Scientist: The target is an NAD(P)-dependent oxidoreductase from Actinomycetes, with this sequence: MANGLAKAGVSRLVWVGLASLVATEDGTPLMDTPGYPQEYRGFFLAHAAAVEVFANSELDWVSIAPAGDFEHENPERTGTYRVVPASADSRISYADLALALIDEIDEPRHHQALLGIAPE

The starting minibinder is: MARLRLRRIELEEDEDDDSDVEDRVLRMVKRFDERRRRPEPGGDADEAVILLFTVDKGTRGALASLVLVPASR

Folding the sequences together gives this model.
Amino acid sequence: MANGLAKAGVSRLVWVGLASLVATEDGTPLMDTPGYPQEYRGFFLAHAAAVEVFANSELDWVSIAPAGDFEHENPERTGTYRVVPASADSRISYADLALALIDEIDEPRHHQALLGIAPE
Amino acid sequence: MARLRLRRIELEEDEDDDSDVEDRVLRMVKRFDERRRRPEPGGDADEAVILLFTVDKGTRGALASLVLVPASR
Repeated sequence: MANGLAKAGVSRLVWVGLASLVATEDGTPLMDTPGYPQEYRGFFLAHAAAVEVFANSELDWVSIAPAGDFEHENPERTGTYRVVPASADSRISYADLALALIDEIDEPRHHQALLGIAPE
Repeated sequence: MARLRLRRIELEEDEDDDSDVEDRVLRMVKRFDERRRRPEPGGDADEAVILLFTVDKGTRGALASLVLVPASR
């Protein structure tokens, strides 16, 4: 799959990742921190396997994920974002995550990394 | 041995595809989150759903599903 993308002329891959895979401040993935819900760990691990496939490719990739989760109750767009370590109580709007995605598509600044995104 | 298989999940598209890029990306992010929060009954537990944006000539966003499949039988 990943080699097929490179052969088709695709050189950069940007995707929406999961906060559960993003490292917290001390470097531990969020899903491995004490108290993090394990009900969906199989889904998180499937995503991690997909990330490994891309990481073993020649593609220039980056994962853009909420540092914690999306804000689901009528979120306000702030128009800002920061790259931060994962935190389970961090929230970001869909619109602000979309800004981070577009920025990395248009002007690559991060490479081969799982990013956590939060409002400024 | 698991392997990835791309399954394209297309959004309902405008007829001429004139939507603003920011609006398209916003809608794709919302749909990705909805699928993540609501696993489908009968869905494959090994499925990884990833919203991918490939960059090539004429950059475009796309919604895709990547499925881990068991080794070939």

Colleague: All structures and binding effects here are computed predictions rather than laboratory measurements.

Scientist: What is the net effect on binding of Phe53Trp in the starting binder?

Colleague: No net effect is predicted. Phe53, on the binder's second strand, touches the target's Val14, Leu101 and Ile105 and makes a backbone hydrogen bond with Val14. The bulkier tryptophan keeps only Ile105, and the binder's Leu51 loses its backbone bond to the target's Val16. These losses do not show in the outcome, but with nothing gained, Phe53 stays.

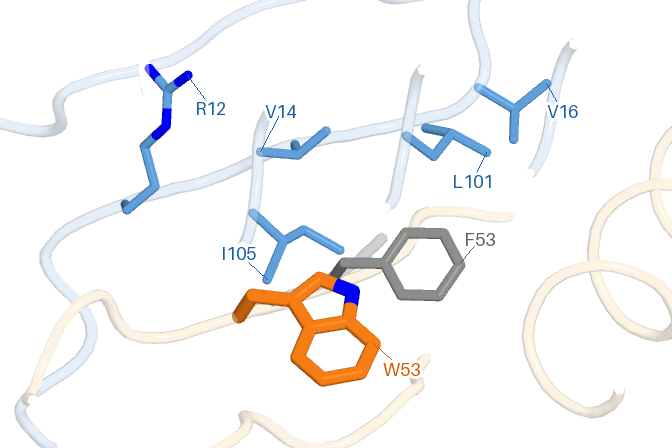
Phe53Trp near the target's Val14, Leu101 and Ile105, with the old side chain gray, the new one orange and target residues blue. The close-ups each come from a single predicted structure, whose polar contacts are dashed; the discussion ignores those that don't recur across predictions.

Scientist: What does Asp56Asn do to the strength of the complex?

Colleague: It is predicted to strengthen it. On the same strand, Asp56 only grazes the target's Gly9 and Val10. Asparagine also brushes the target's Ser11, to which the binder's Val55 gains a backbone hydrogen bond. Removing the charge may let the strand settle closer. This candidate becomes the current lead.

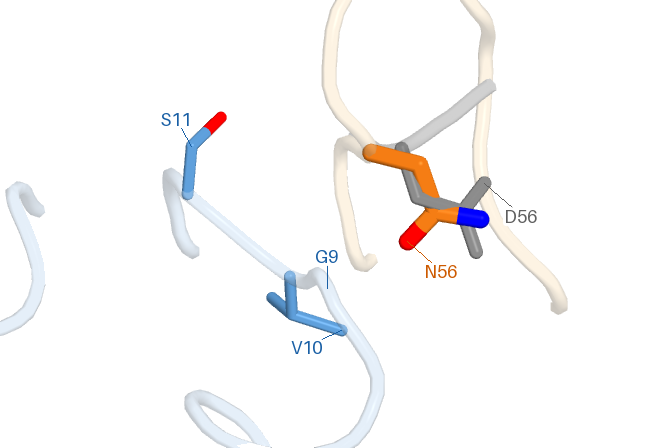
Asp56Asn beside the target's Gly9, Val10 and Ser11.

Scientist: Is Ala2Leu a neutral change?

Colleague: Yes, neutral in the predictions. Ala2, near the binder's N-terminus, skims the target's Ala49, and leucine finds no lasting partner for its extra hydrophobic surface. Ala2 stays.

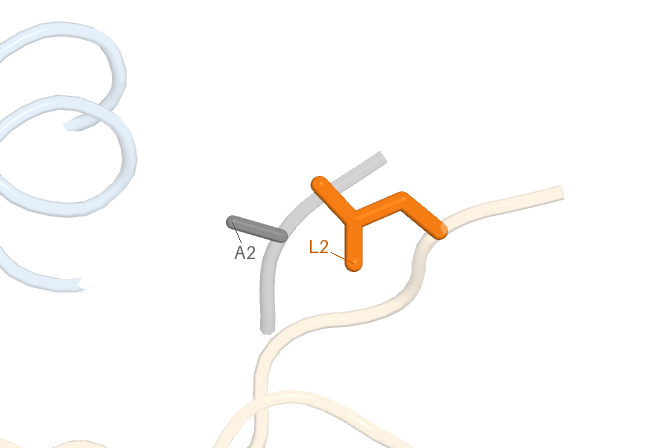
Ala2Leu, with the old binder overlaid on the new pose and no target residue close enough to draw.

Scientist: Is the Ser19Arg candidate a poorer binder than the current lead?

Colleague: No, it is predicted to bind better. Neither side chain at this position in the binder's helix touches the target consistently, and the binder's Arg36 loses contact with the target's Phe43, so the contacts do not explain the gain. Arg19 is carried forward.

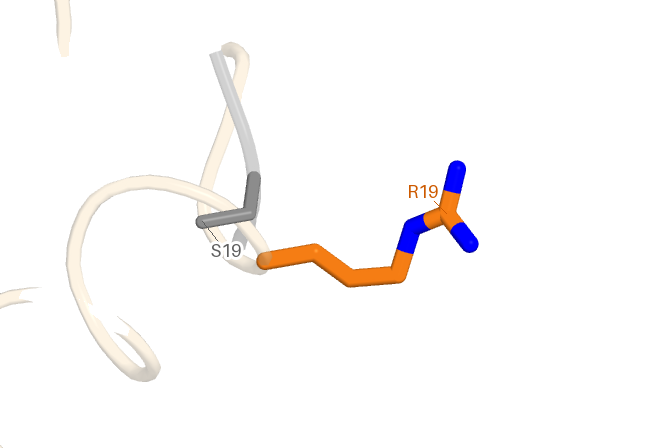
Ser19Arg, with the old binder overlaid on the new pose and no target residue near enough to show.

Scientist: Does Glu13Leu/Lys30Glu/Phe32Trp leave affinity intact?

Colleague: Predicted affinity actually increases. In a binder loop, Leu13 reaches the target's Asp106, where glutamate had no partner. In the helix, Glu30 rests against the target's Tyr94 as lysine did, and Trp32 extends from the target's Val16 to Leu18. The binder's Arg60 also gains a salt bridge with Asp106, while its Val29 loses Tyr94. Removing a negative charge near Asp106 could help, but no single substitution can take the credit. All three join the current lead.

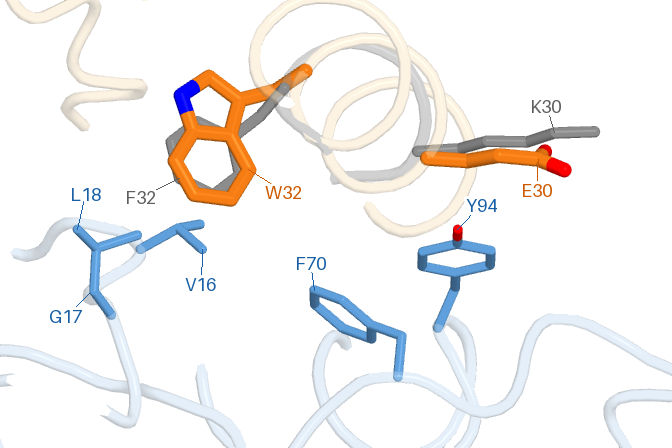
Phe32Trp and Lys30Glu with the target's Val16, Leu18, Phe70 and Tyr94.

Scientist: Can you tell me whether Val25Ala improves or worsens binding?

Colleague: Neither; it looks neutral in the model. Val25, in the helix, lies against the target's Ala98, Leu101 and Ile102. Alanine keeps only Ile102, which the binder's Leu13 now touches too, perhaps offsetting the loss. Val25 stays.

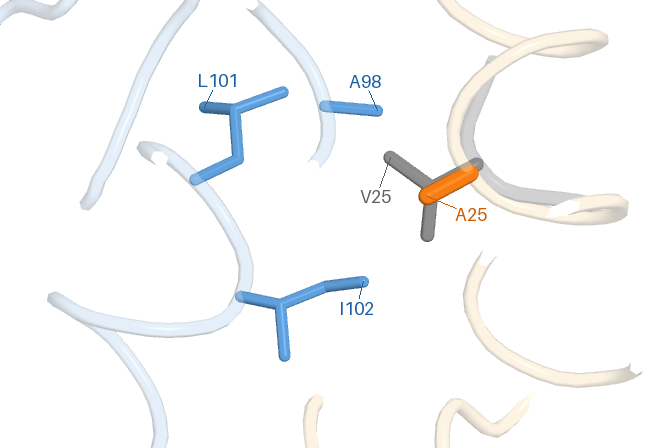
Val25Ala facing the target's Ala98, Leu101 and Ile102.

Scientist: What is the net effect of Asp18Arg?

Colleague: A predicted gain in binding. Asp18, early in the helix, has no regular partner. Arginine lies along the target's Ile102 and forms salt bridges with its Asp103 and Asp106, so a long, positive side chain appears to suit this acidic patch. The binder's Leu13 and Ile50 also pick up the target's Ile102 and Val51, respectively. This is now the current lead.

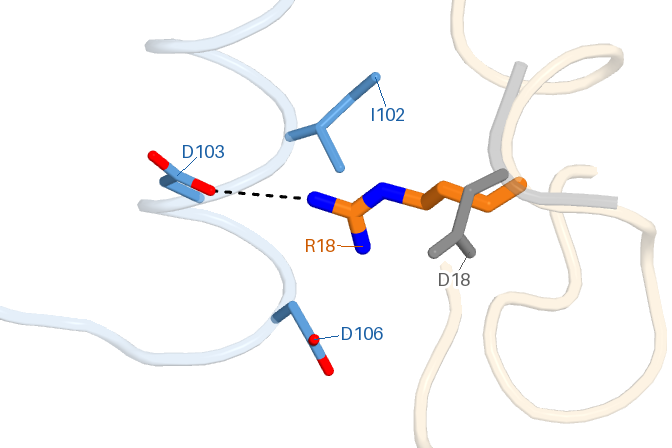
Asp18Arg with the target's Ile102, Asp103 and Asp106.

Scientist: What does Thr54Glu do to the complex?

Colleague: The model says it strengthens it. Both side chains sit on the second strand against the target's Val10 and Leu13, so the local contacts offer no clear reason. Elsewhere, the binder's Pro41 meets the target's Tyr40, its Gly42 makes a backbone hydrogen bond with the target's Glu39, and its Lys57 touches the target's Gly9, although its Ala62 leaves the target's Ile105. The benefit may be indirect. Glu54 is kept.

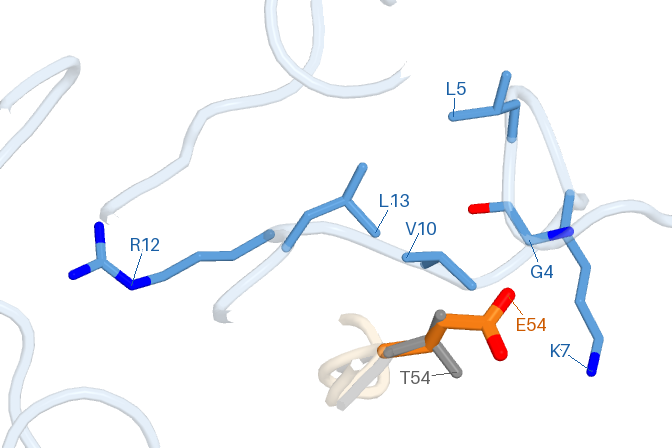
Thr54Glu among the target's Lys7, Val10, Arg12 and Leu13.

Scientist: Is Leu52Tyr neutral as far as binding goes?

Colleague: Yes, it is expected to be. Leu52, on that strand too, nestles among the target's Leu13, Trp15 and Phe54. Tyrosine keeps the aromatic partners but gives up Leu13, and other hydrophobic contacts are both gained and lost. The site seems to tolerate a ring without rewarding it, so Leu52 stays.

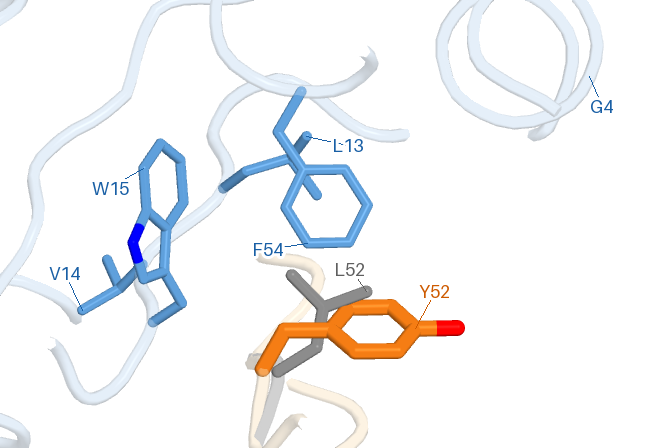
Leu52Tyr against the target's Leu13, Trp15 and Phe54.

Scientist: Is the Glu54Arg candidate a poorer binder than the current lead?

Colleague: Yes, far poorer by prediction. Arginine leaves the target's Val10 and Leu13, instead making backbone hydrogen bonds with its Ser11 and Arg12 and bonding to the backbone of its Ile105. The binder sits differently, and its own Leu13 loses the target's Ile102 and Asp106. Threonine and glutamate both fit the original site, whereas arginine's length or positive charge may be unwelcome near the target's Lys7 and Arg12. Glu54 stays.

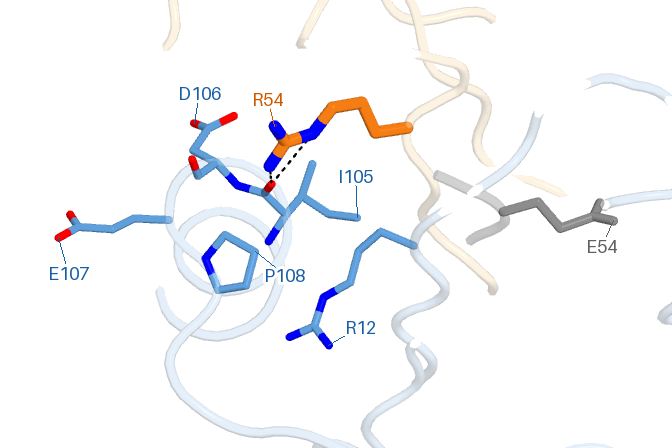
Glu54Arg near the target's Arg12, Ile105 and Asp106, with the old binder overlaid on the new pose.

Scientist: Does Glu40Met leave affinity intact?

Colleague: No, predicted affinity drops. Neither residue holds on to the target, but the surrounding binder loop lets go: Pro39, Pro41 and Gly42 lose the target's Phe43, Tyr40 and Glu39, respectively. The binder's Asp33 also nears the like-charged Asp69 of the target. Glutamate may help position the loop, and it stays.

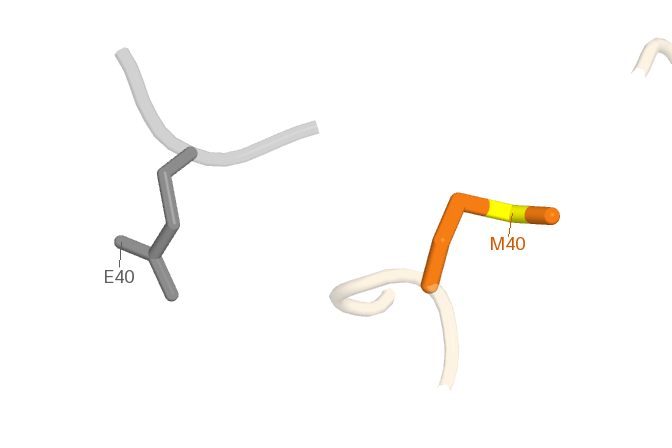
Glu40Met, with the old binder overlaid on the new pose and no target residue within drawing range.

Scientist: Does Lys57Arg improve or worsen binding?

Colleague: Neither, according to the predictions. Just past the second strand, both residues touch the target's Gly9 and Ser11 and make a backbone hydrogen bond with Gly9. Arginine adds a bond to the backbone of the target's Val10, without evident benefit. Lys57 stays.

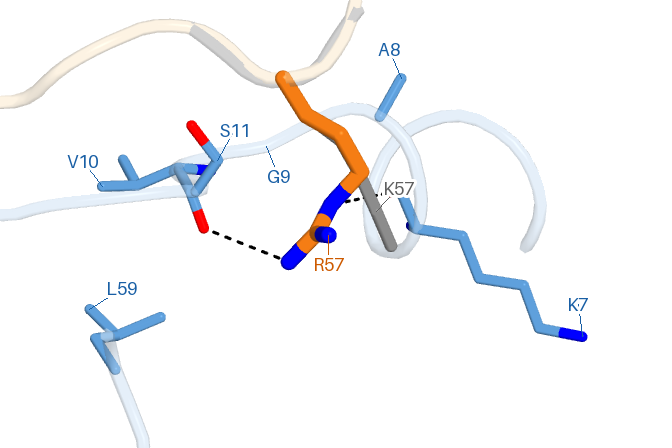
Lys57Arg beside the target's Gly9, Val10 and Ser11.

Scientist: What is the net effect of Glu40Met/Leu52Tyr/Ala71Phe?

Colleague: No net effect is predicted. Met40 again has no partner, and the same loop contacts vanish. Tyr52 again keeps the target's Trp15 and Phe54 but not its Leu13, while Phe71, in the binder's tail, touches the target's Ala46 as alanine did. The binder's Trp32 and Ile50 gain the target's Phe70 and Ala50, respectively. Something may offset Met40, or those loop contacts may matter less than they seemed to. None of these substitutions is kept.

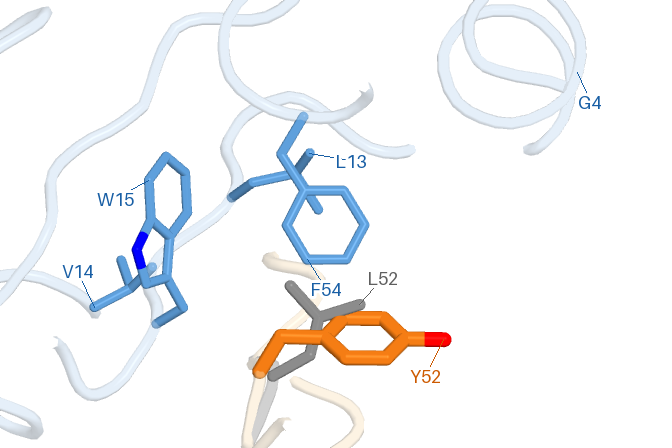
Leu52Tyr in the combined candidate, with the target's Leu13, Trp15 and Phe54.

Scientist: What does Trp32Phe do to the strength of the complex?

Colleague: Nothing notable in the model. Restoring phenylalanine keeps the target's Val16 but drops its Leu18, while the binder's Arg36 gains a salt bridge with the target's Asp69. Either ring serves, which suggests tryptophan was not the main source of the earlier combined gain. Trp32 stays.

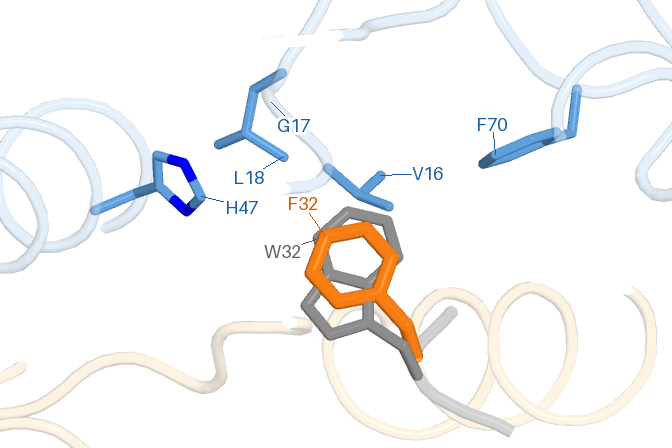
Trp32Phe near the target's Val16, Leu18 and Phe70.

Scientist: Is Arg3Tyr a neutral change?

Colleague: Yes, it is predicted to be neutral. Arg3, on the binder's first strand, has no stable hold on the target. Tyrosine reaches the target's Val53 and Phe54, but this extra contact, perhaps too peripheral, brings no clear advantage. Arg3 stays.

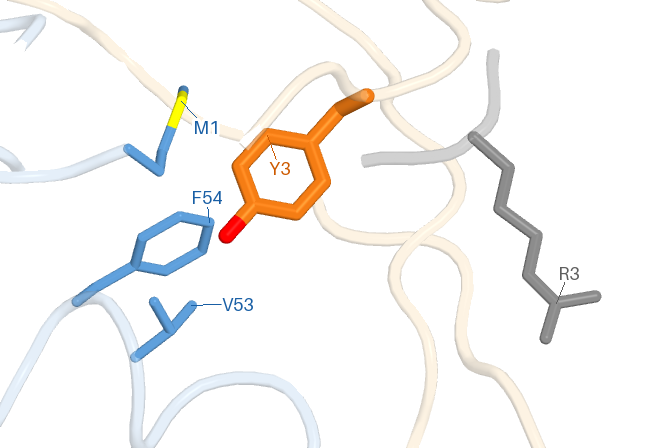
Arg3Tyr with the target's Met1, Val53 and Phe54.

Scientist: Is the Val29Ala candidate a poorer binder than the current lead?

Colleague: Yes, it is predicted to be much poorer. Val29, in the helix, fits against the target's Phe70 and Tyr94, while alanine only brushes Tyr94. The binder moves, and its Gly42, Ile50 and Val69 lose the target's Glu39, Val51 and Ala50, respectively. Valine's branched side chain probably seats the helix against those rings, and it stays.

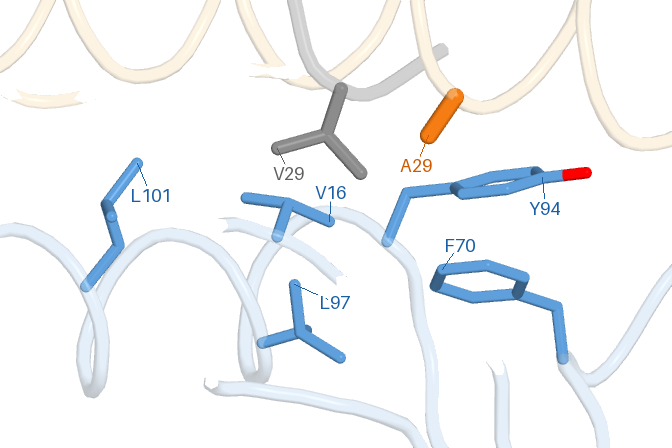
Val29Ala facing the target's Phe70, Tyr94 and Leu97.

Scientist: Which design is best overall?

Colleague: The one carrying Glu13Leu/Asp18Arg/Ser19Arg/Lys30Glu/Phe32Trp/Thr54Glu/Asp56Asn. It is predicted to bind far better than the starting design, with a confidently modelled interface. Its sequence is: MARLRLRRIELELDEDDRRDVEDRVLRMVERWDERRRRPEPGGDADEAVILLFEVNKGTRGALASLVLVPASR

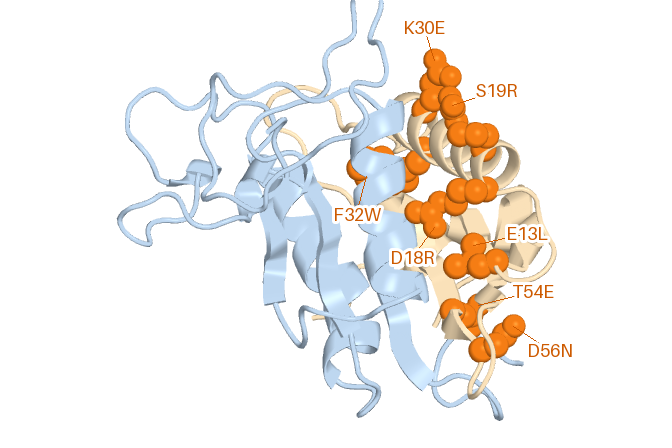
The final complex, with the target pale blue, the binder pale orange and side chains that differ from the start as orange spheres.

Scientist: So what does this target want from a binder?

Colleague: The predictions favor a strand and a helix working together. The binder's Leu51, Phe53, Val55 and Lys57 make backbone hydrogen bonds along the target from Val16 to Gly9, while its hydrophobic Ile50, Leu52 and Phe53 cover the target's Trp15, Phe54 and Leu101. Beside these, the binder does best with glutamate at 54 and uncharged asparagine at 56.

On the binder's helix, they favor valine at 29 against the target's Phe70 and Tyr94, with Asp33 hydrogen bonding to the target's His72 and Tyr94. Either aromatic ring tried works at binder position 32, and 25 tolerates alanine. The target's acidic Asp103 and Asp106 suit positive partners, such as the binder's Arg18 and Arg60. Arginine is also favored at binder position 19, though the contacts do not say why.

In the binder, the predictions argue against shrinking Val29, placing arginine at 54, or introducing Met40 on its own. Larger side chains at 2, 52 or 53, or a tyrosine at 3, bring no predicted gain.